Student: The target is a MerR family transcriptional regulator from Pseudonocardiaceae.

Target sequence: MTYAIAQAAERSGLSIDTLRYYERIGLVEPPARDSGGRRSYTDEDLSWLEFLTKLRTTGMPIRMMREYAQLRMRGAGTNSRRRQILIDHRKDVLNRIAELQTCLEALNYKINLYDDMVQEASA

Starting minibinder: SSEEYIREIRKRILRIMIDILEKNPEITVSEFIDKLFDEMEKQGITLETLDEADELYGLILETIEGLAFAIKNGERKKFIEELKKLLNE

Predicted starting complex, target first:
Amino acid sequence: MTYAIAQAAERSGLSIDTLRYYERIGLVEPPARDSGGRRSYTDEDLSWLEFLTKLRTTGMPIRMMREYAQLRMRGAGTNSRRRQILIDHRKDVLNRIAELQTCLEALNYKINLYDDMVQEASA
Amino acid sequence: SSEEYIREIRKRILRIMIDILEKNPEITVSEFIDKLFDEMEKQGITLETLDEADELYGLILETIEGLAFAIKNGERKKFIEELKKLLNE
Repeated sequence: MTYAIAQAAERSGLSIDTLRYYERIGLVEPPARDSGGRRSYTDEDLSWLEFLTKLRTTGMPIRMMREYAQLRMRGAGTNSRRRQILIDHRKDVLNRIAELQTCLEALNYKINLYDDMVQEASA
Repeated sequence: SSEEYIREIRKRILRIMIDILEKNPEITVSEFIDKLFDEMEKQGITLETLDEADELYGLILETIEGLAFAIKNGERKKFIEELKKLLNE
């Protein structure tokens, strides 16, 4: 199955302009062209774009995403290095989750205070 | 220092972007991306340069998205003035 750029962007959560920027900076290989000269994306391309979007959404710097992409293009000989990049990123993501959980506990405490105040006014 | 070097590269990128937009009042976002990278390469700003600081990639991405918004809303001149303000920061 092949997809047009608008479908690839929609499925990956990227704007068309961001997808073109990703192509220009080497995060994605230039896609094949159809008979009309338009960009044609495969299922494998979409899976890669979806993964890149998750890396970016979780805060991976673009330079690290580029290093990962270039290693991926070199094939299985770089599996160990690519694994290490993801391990390091996972550590950063887990730290951010812990920070957000602390913030969430503070919010829950405040909400509970207001719940008590609202209930007392209704009594 | 690395911070001073990155600040100077950021300014050079901003100048290139402003020049492109001023000289090409009907430019599309796609054409802007192509011209930007062509001019950066001519000035020795490569992907290796951009890899030195993630904020350089961020600046370009935010400009691409901001230009798209500005074109959609007929605010191209206002957007150029915003870039000029960033240049002076």

All structures and binding outcomes here come from computation, not from measurement.

How does E89->Q compare with the starting design, our first template, in affinity? E89 is the binder's last residue and makes no lasting contact with the target.

Tutor: It is predicted to match the template closely. Q89 also stays clear of the target, so the lost charge probably matters little. The template is unchanged.

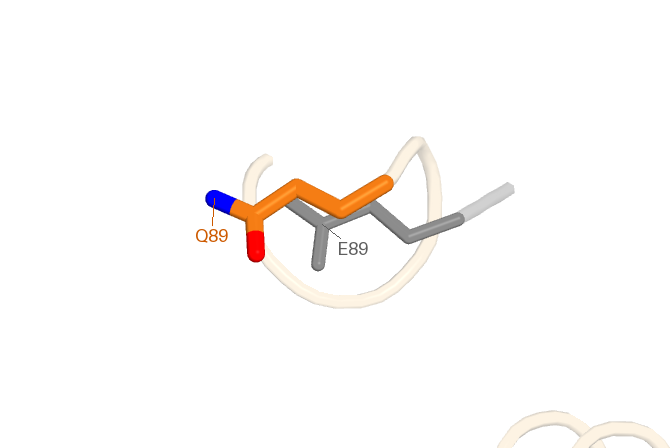
E89->Q, with no target residue near enough to draw; in the close-ups, old side chains are gray, new ones orange and target residues blue. These views use one predicted model apiece and draw its polar contacts as dashes; the text counts only contacts that most of the models share.

Student: Say we engineer F79->L into the binder's fifth helix, where F79 is away from the interface. Gain, loss, or no real change?

Tutor: No real change is predicted, and the template stays. Leucine keeps the position hydrophobic and does not engage the target either.

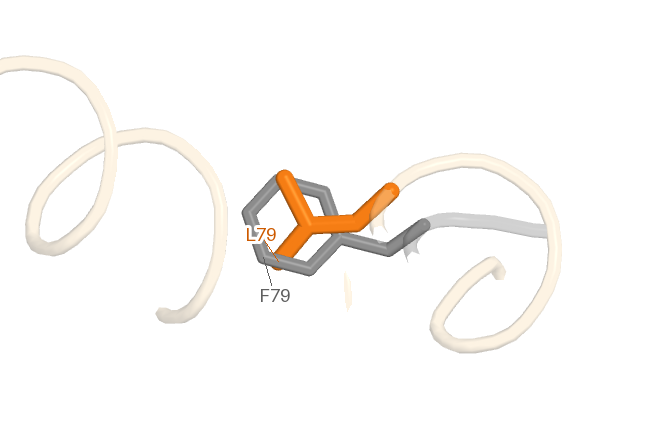
F79->L, with no target residue close enough to show.

Student: Tell me what I64->V does to affinity. I64, in the binder's fourth helix, rests against the target's D17 and Y21.

Tutor: It leaves predicted affinity about the same, so we keep I64. The shorter valine still reaches D17 but not Y21, which suggests that this particular contact with the ring contributes little.

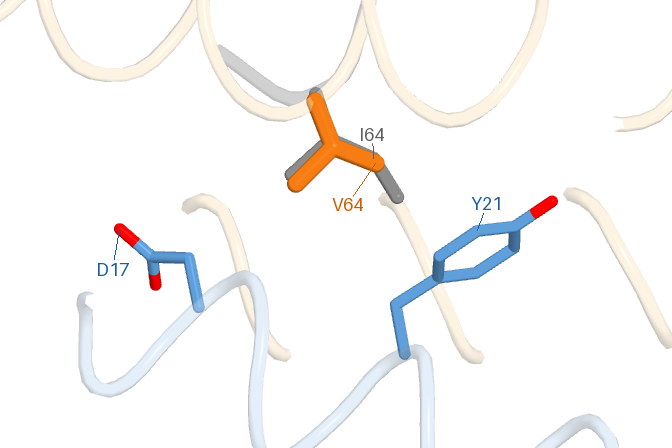
I64->V beside the target's D17 and Y21.

Student: Explain whether Y57->E gains or loses affinity. Y57, in the same helix, lies against the target's I25, I62, R63 and R66, and hydrogen-bonds to R66 and, through its backbone, to Y21.

Tutor: It loses a great deal of predicted affinity and is discarded. The mutant cannot be placed on the target with confidence, so its contacts are unknown. Glutamate might seem suited to the arginines, but it probably cannot replace a ring covering two isoleucines, and burying a charge there would be costly.

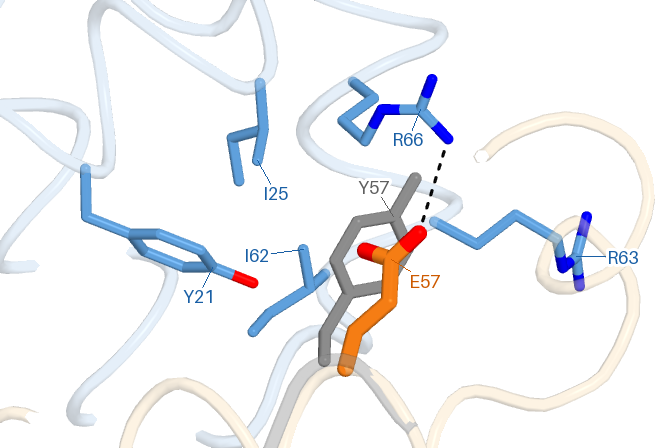
Y57->E with the target's Y21, I25, I62, R63 and R66.

Student: How does D51->W compare with the template? D51, in the binder's third helix, touches the target's R63 and forms a salt bridge with R66.

Tutor: It falls short in the prediction, so D51 stays. Tryptophan leans on R66 but cannot pair with its charge. The binder's Y57 gains contact with the target's Y21 but loses R63, while the binder's I33 and L47 lose R24 and R66 respectively. The bulky ring seems to unsettle its neighbours as well as removing a salt bridge.

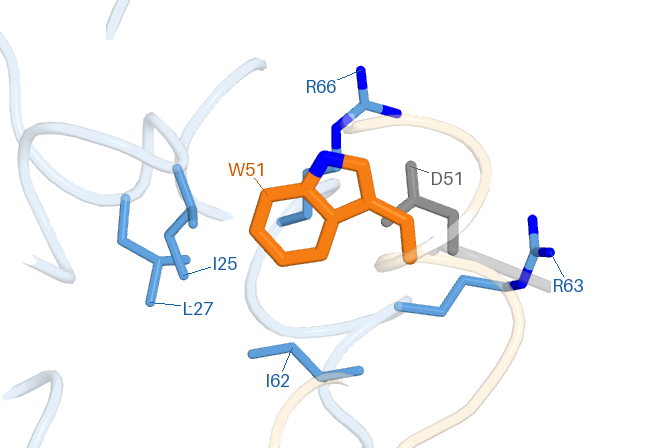
D51->W with the target's I25, L27, I62, R63 and R66.

Student: Say we introduce S30->D + Y57->E. S30, in the binder's second helix, hydrogen-bonds to the target's R20, and Y57 covers the patch around I25 and I62. Gain, loss, or no real change?

Tutor: A large predicted loss, again without a reliable bound structure, and neither mutation is kept. Y57->E did as much alone, so we learn only that S30->D does not rescue it.

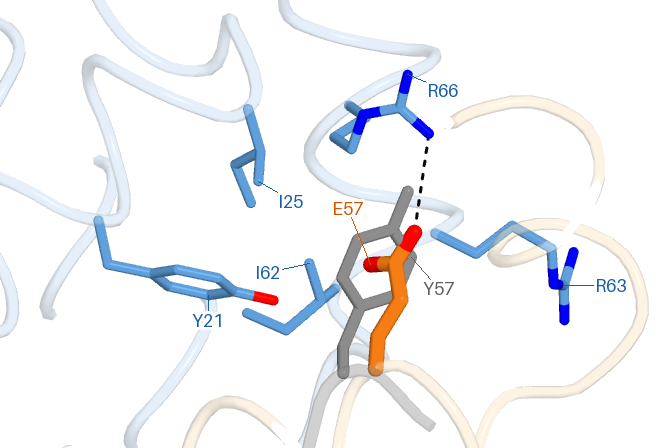
Y57->E in the double mutant, with the target's Y21, I25, I62, R63 and R66.

Student: Tell me what D38->N does to affinity. D38, in the binder's second helix, forms a salt bridge with the target's R24.

Tutor: Predicted affinity is essentially unchanged, and D38 remains. Asparagine only grazes R24, so the salt bridge appears dispensable in this template, at least when a polar side chain of similar size takes over.

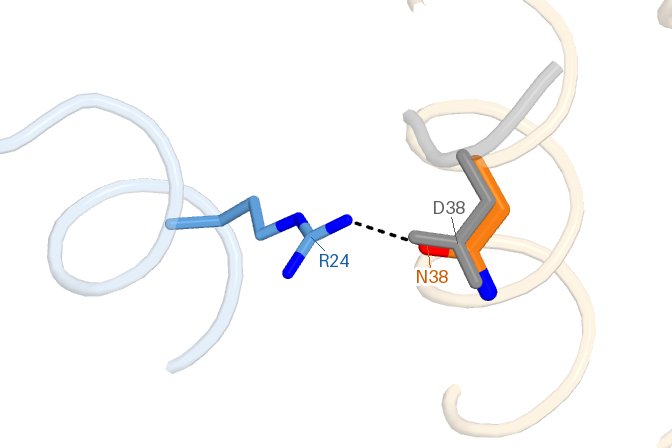
D38->N beside the target's R24.

Student: Explain whether L47->F + I64->Q gains or loses affinity. L47, in the binder's third helix, sits against the target's I25 and R66, and I64 against D17 and Y21.

Tutor: It loses heavily in the prediction and is set aside. F47 keeps the same partners, while Q64 touches D17 and hydrogen-bonds to its backbone but leaves Y21. The binder's I33 and Y57 also slip off the target's R24 and R63 respectively. Crowding by the ring or a poorly suited polar group at 64 could be responsible; this mutant cannot separate them.

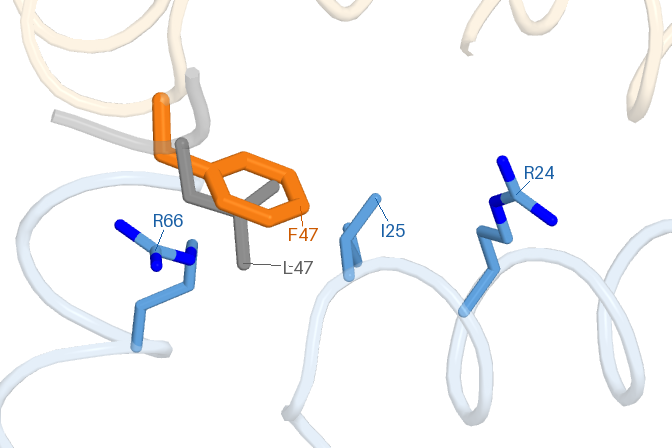
L47->F with the target's R24, I25 and R66.

Student: How does D54->E compare with the template? D54, in the binder's fourth helix, forms a salt bridge with the target's R56, touches P61 and I62, and hydrogen-bonds to the backbone of I62.

Tutor: It outperforms the template in predicted affinity and replaces it. E54 keeps all those contacts, and the binder's D34 gains a salt bridge with the target's R20. In exchange, the binder's Y57 loses its R63 contact and its hydrogen bond to R66, and L61 leaves the target's T18. The extra methylene may let the acid reach its partners while the binder settles more comfortably.

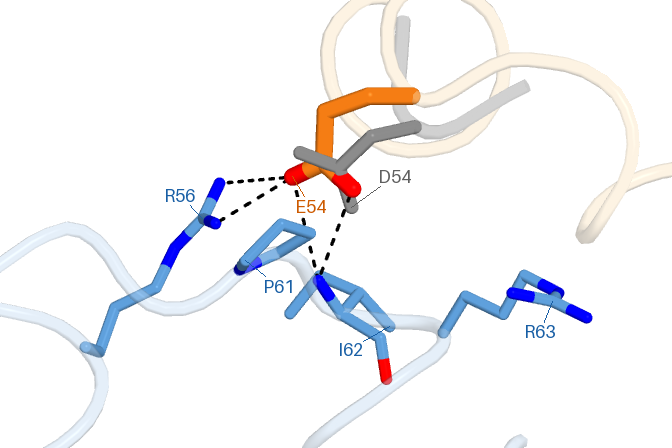
D54->E with the target's R56, P61, I62 and R63.

Student: Say we put Y57->W + I60->M into this template. Y57 now contacts the target's I25, I62 and R66, with its backbone bonded to Y21, and I60 rests on Y21. Gain, loss, or no real change?

Tutor: A large loss is predicted, so neither is kept. W57 covers the same patch without the backbone bond, and M60 hardly reaches Y21. The binder's E54, L61 and I64 lose packing against the target's I62, Y21 and D17 respectively. The fourth helix seems to fit less snugly, though either mutation could be the cause.

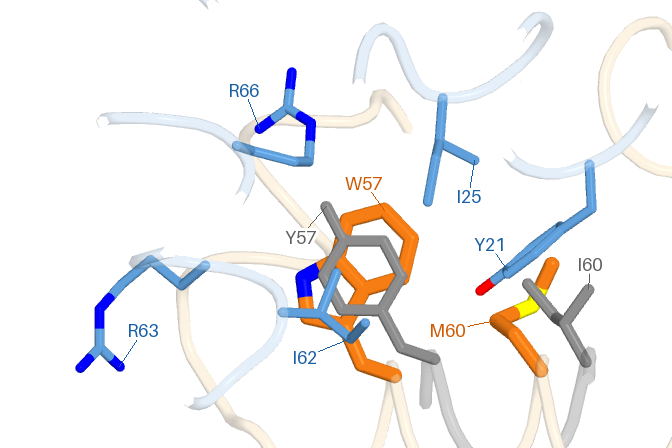
Y57->W + I60->M with the target's Y21, I25, I62, R63 and R66.

Student: Tell me what F37->L + D51->Q does to affinity. F37, in the binder's second helix, lies against the target's Y21, R24 and I25, while D51 touches R63 and pairs with R66.

Tutor: It lowers predicted affinity, and the template stands. L37 reaches only R24. Q51 gives up the salt bridge but hydrogen-bonds with R63, which the binder's E54 and Y57 now also contact. These additions apparently do not repay the lost aromatic packing and charge pair, whose separate costs are unknown.

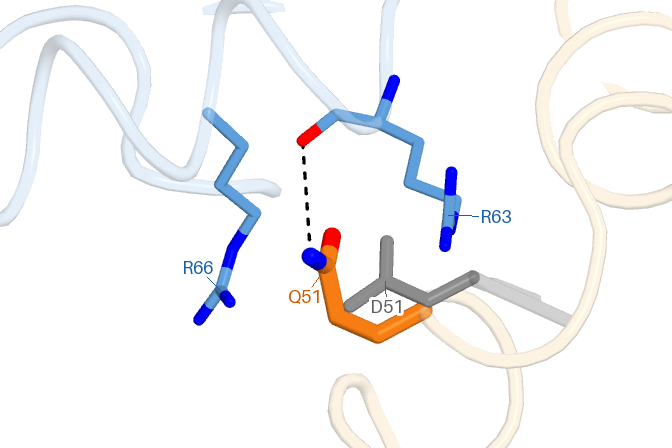
D51->Q with the target's R63 and R66.

Student: Explain whether D38->L + E54->Q gains or loses affinity. D38 pairs with the target's R24, and E54 pairs with R56 while contacting P61 and I62.

Tutor: It loses much of its predicted affinity and is dropped. L38 scarcely meets R24. Q54 stays against P61 and I62 and hydrogen-bonds to the backbone of I62 and R63, but the R56 salt bridge is gone. Despite some contacts gained elsewhere, removing both acids probably leaves the binder a poorer match for this positively charged surface.

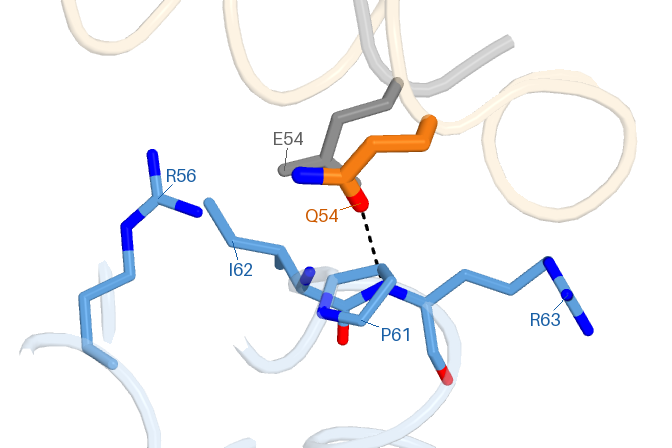
E54->Q with the target's R56, P61, I62 and R63.

Student: How does D34->W + D51->N compare with the template? D34, in the binder's second helix, bridges to the target's R20 and R24, and D51 to R66.

Tutor: It falls far short in the prediction, so both aspartates stay. W34 finds no lasting partner, and N51 still touches R63 but holds R66 with a hydrogen bond instead of a salt bridge. The binder's D38 also loses its bridge to R24. Lost charge pairing is the likely cause, though we cannot divide it between the mutations.

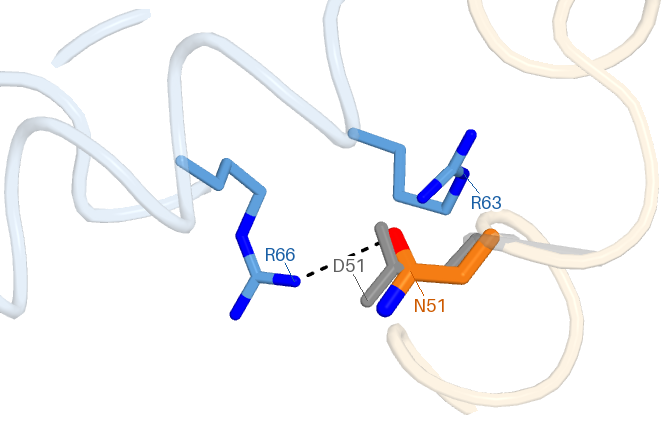
D51->N with the target's R63 and R66.

Student: Say we make L47->Y alone, replacing the leucine that contacts the target's I25 and R66. Gain, loss, or no real change?

Tutor: A large predicted loss, and the template is retained. Tyrosine keeps both contacts and adds a hydrogen bond to the backbone of the target's R24, so the contacts do not explain the result. An aromatic ring may simply be too bulky here, which would also fit the mutant carrying L47->F.

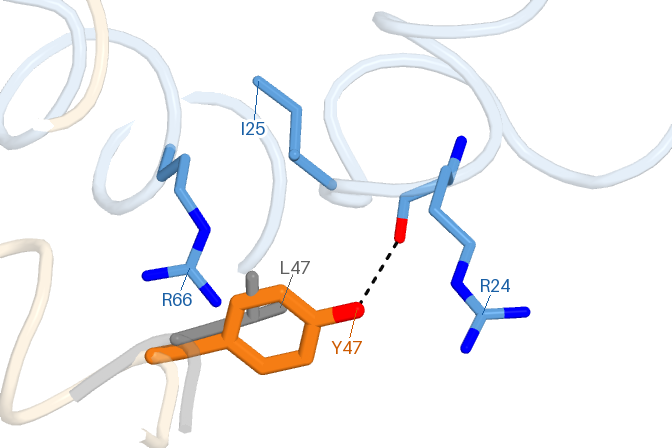
L47->Y with the target's R24, I25 and R66.

Student: Tell me what D38->I does to affinity, given D38's salt bridge with the target's R24.

Tutor: It lowers predicted affinity and is not kept. Isoleucine only brushes R24, and the binder's D34 loses its own bridge to that arginine. Asparagine was tolerated in the earlier template, so the trouble may be a hydrophobic group beside this charged cluster more than the missing charge.

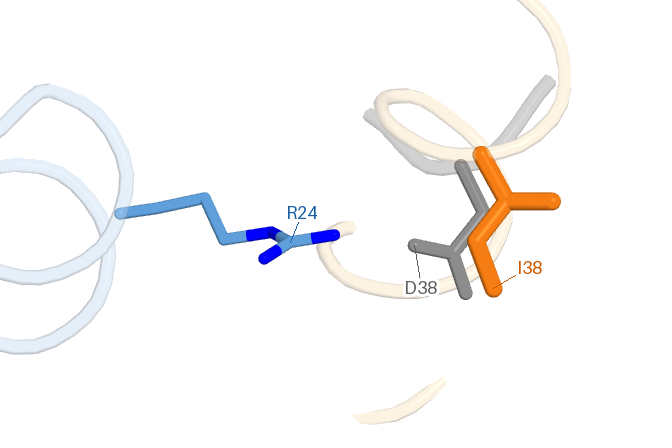
D38->I beside the target's R24.

Student: Explain whether I33->V gains or loses affinity. I33, in the binder's second helix, now makes only glancing contact with the target's D17, R20, Y21 and R24.

Tutor: It loses predicted affinity, so I33 stays. Valine has no persistent contact with the target. Even a light touch may help fill the space between the proteins, and removing a methyl group could leave a gap.

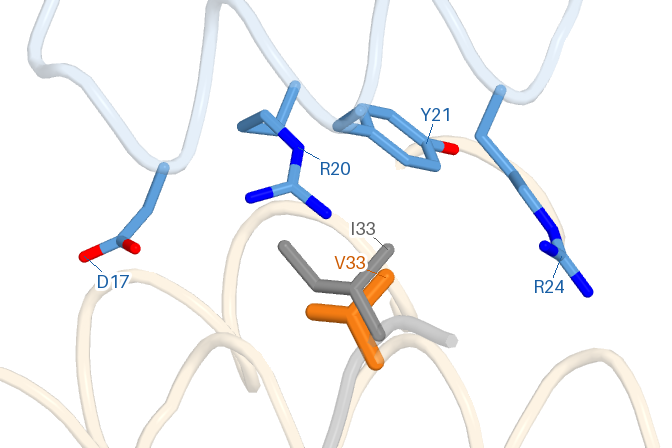
I33->V with the target's D17, R20, Y21 and R24.

Student: How does D34->Q compare with the template? It replaces the aspartate paired with the target's R20 and R24.

Tutor: Its predicted affinity falls far short, and D34 is kept. Glutamine engages neither arginine, and a new contact between the binder's S30 and R20 does not compensate. With nothing else mutated, this is good evidence that the acid matters, and it could account for much of the loss with D34->W + D51->N.

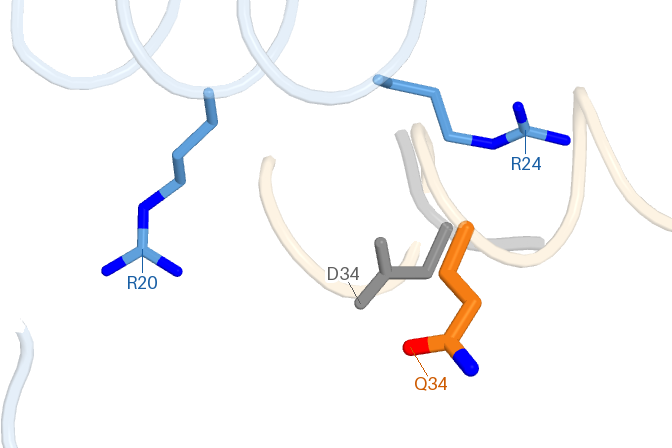
D34->Q with the target's R20 and R24.

Student: Say we engineer L47->N + L61->E. L47 contacts the target's I25 and R66, and L61, in the binder's fourth helix, rests on Y21. Gain, loss, or no real change?

Tutor: A predicted gain, and this becomes the template. N47 keeps both contacts and hydrogen-bonds to the backbone of the target's R24. E61 stays against Y21, hydrogen-bonds to it and forms a salt bridge with R56. The binder's E48 and D51 gain contacts with R66, while S30 loses its bond to R20, and Y57 its backbone bond to Y21 and its packing against R66.

Asparagine may supply the bond that tyrosine made without the bulk, and glutamate adds charge pairing. Neither is tested alone, so the credit belongs to the pair.

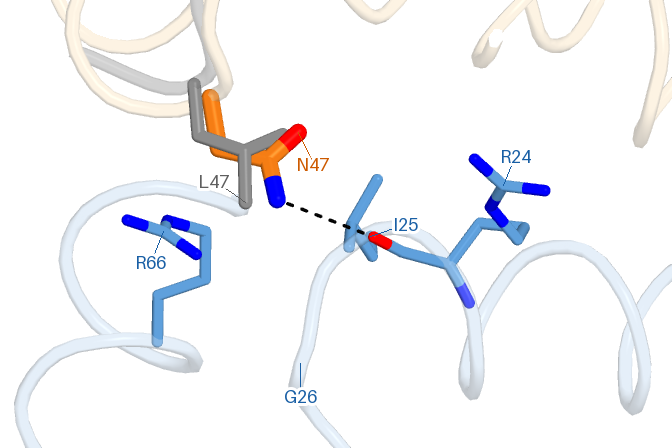
L47->N with the target's R24, I25, G26 and R66.

Student: Which design is best overall?

Tutor: The one carrying L47->N + D54->E + L61->E. It is predicted to bind far better than the starting design, with a confidently modelled interface.

Final sequence: SSEEYIREIRKRILRIMIDILEKNPEITVSEFIDKLFDEMEKQGITNETLDEAEELYGLIEETIEGLAFAIKNGERKKFIEELKKLLNE

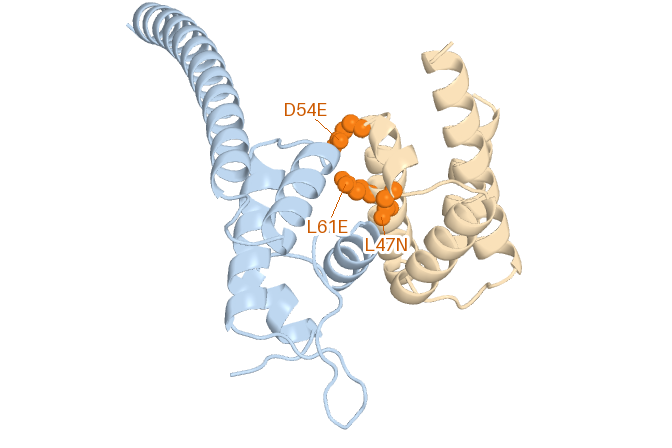
The whole final complex, with the target pale blue, the binder pale orange and the side chains that differ from the start as orange spheres.

Student: What does this target want from a binder?

Tutor: The predictions favor a hydrophobic centre ringed by acids that meet the target's arginines. In the centre, the binder's Y57 covers the target's I25 and I62, while F37, I60 and the full length of I33 gather around Y21. Around them, they favor D34 for the target's R20 and R24, glutamate over aspartate at 54 for R56, and D51 for R66, supported by E48. The small, polar N47 and acidic E61 are favored as a pair.

Binder position 38 appears to need a polar side chain, though not necessarily a charged one. Position 64 tolerates valine, and the mutations at 79 and 89 make little difference. The predictions argue against an acid at 57, bulky rings at 47 or 51, hydrophobic residues at 38, shortening I33, and removing the charge at 34.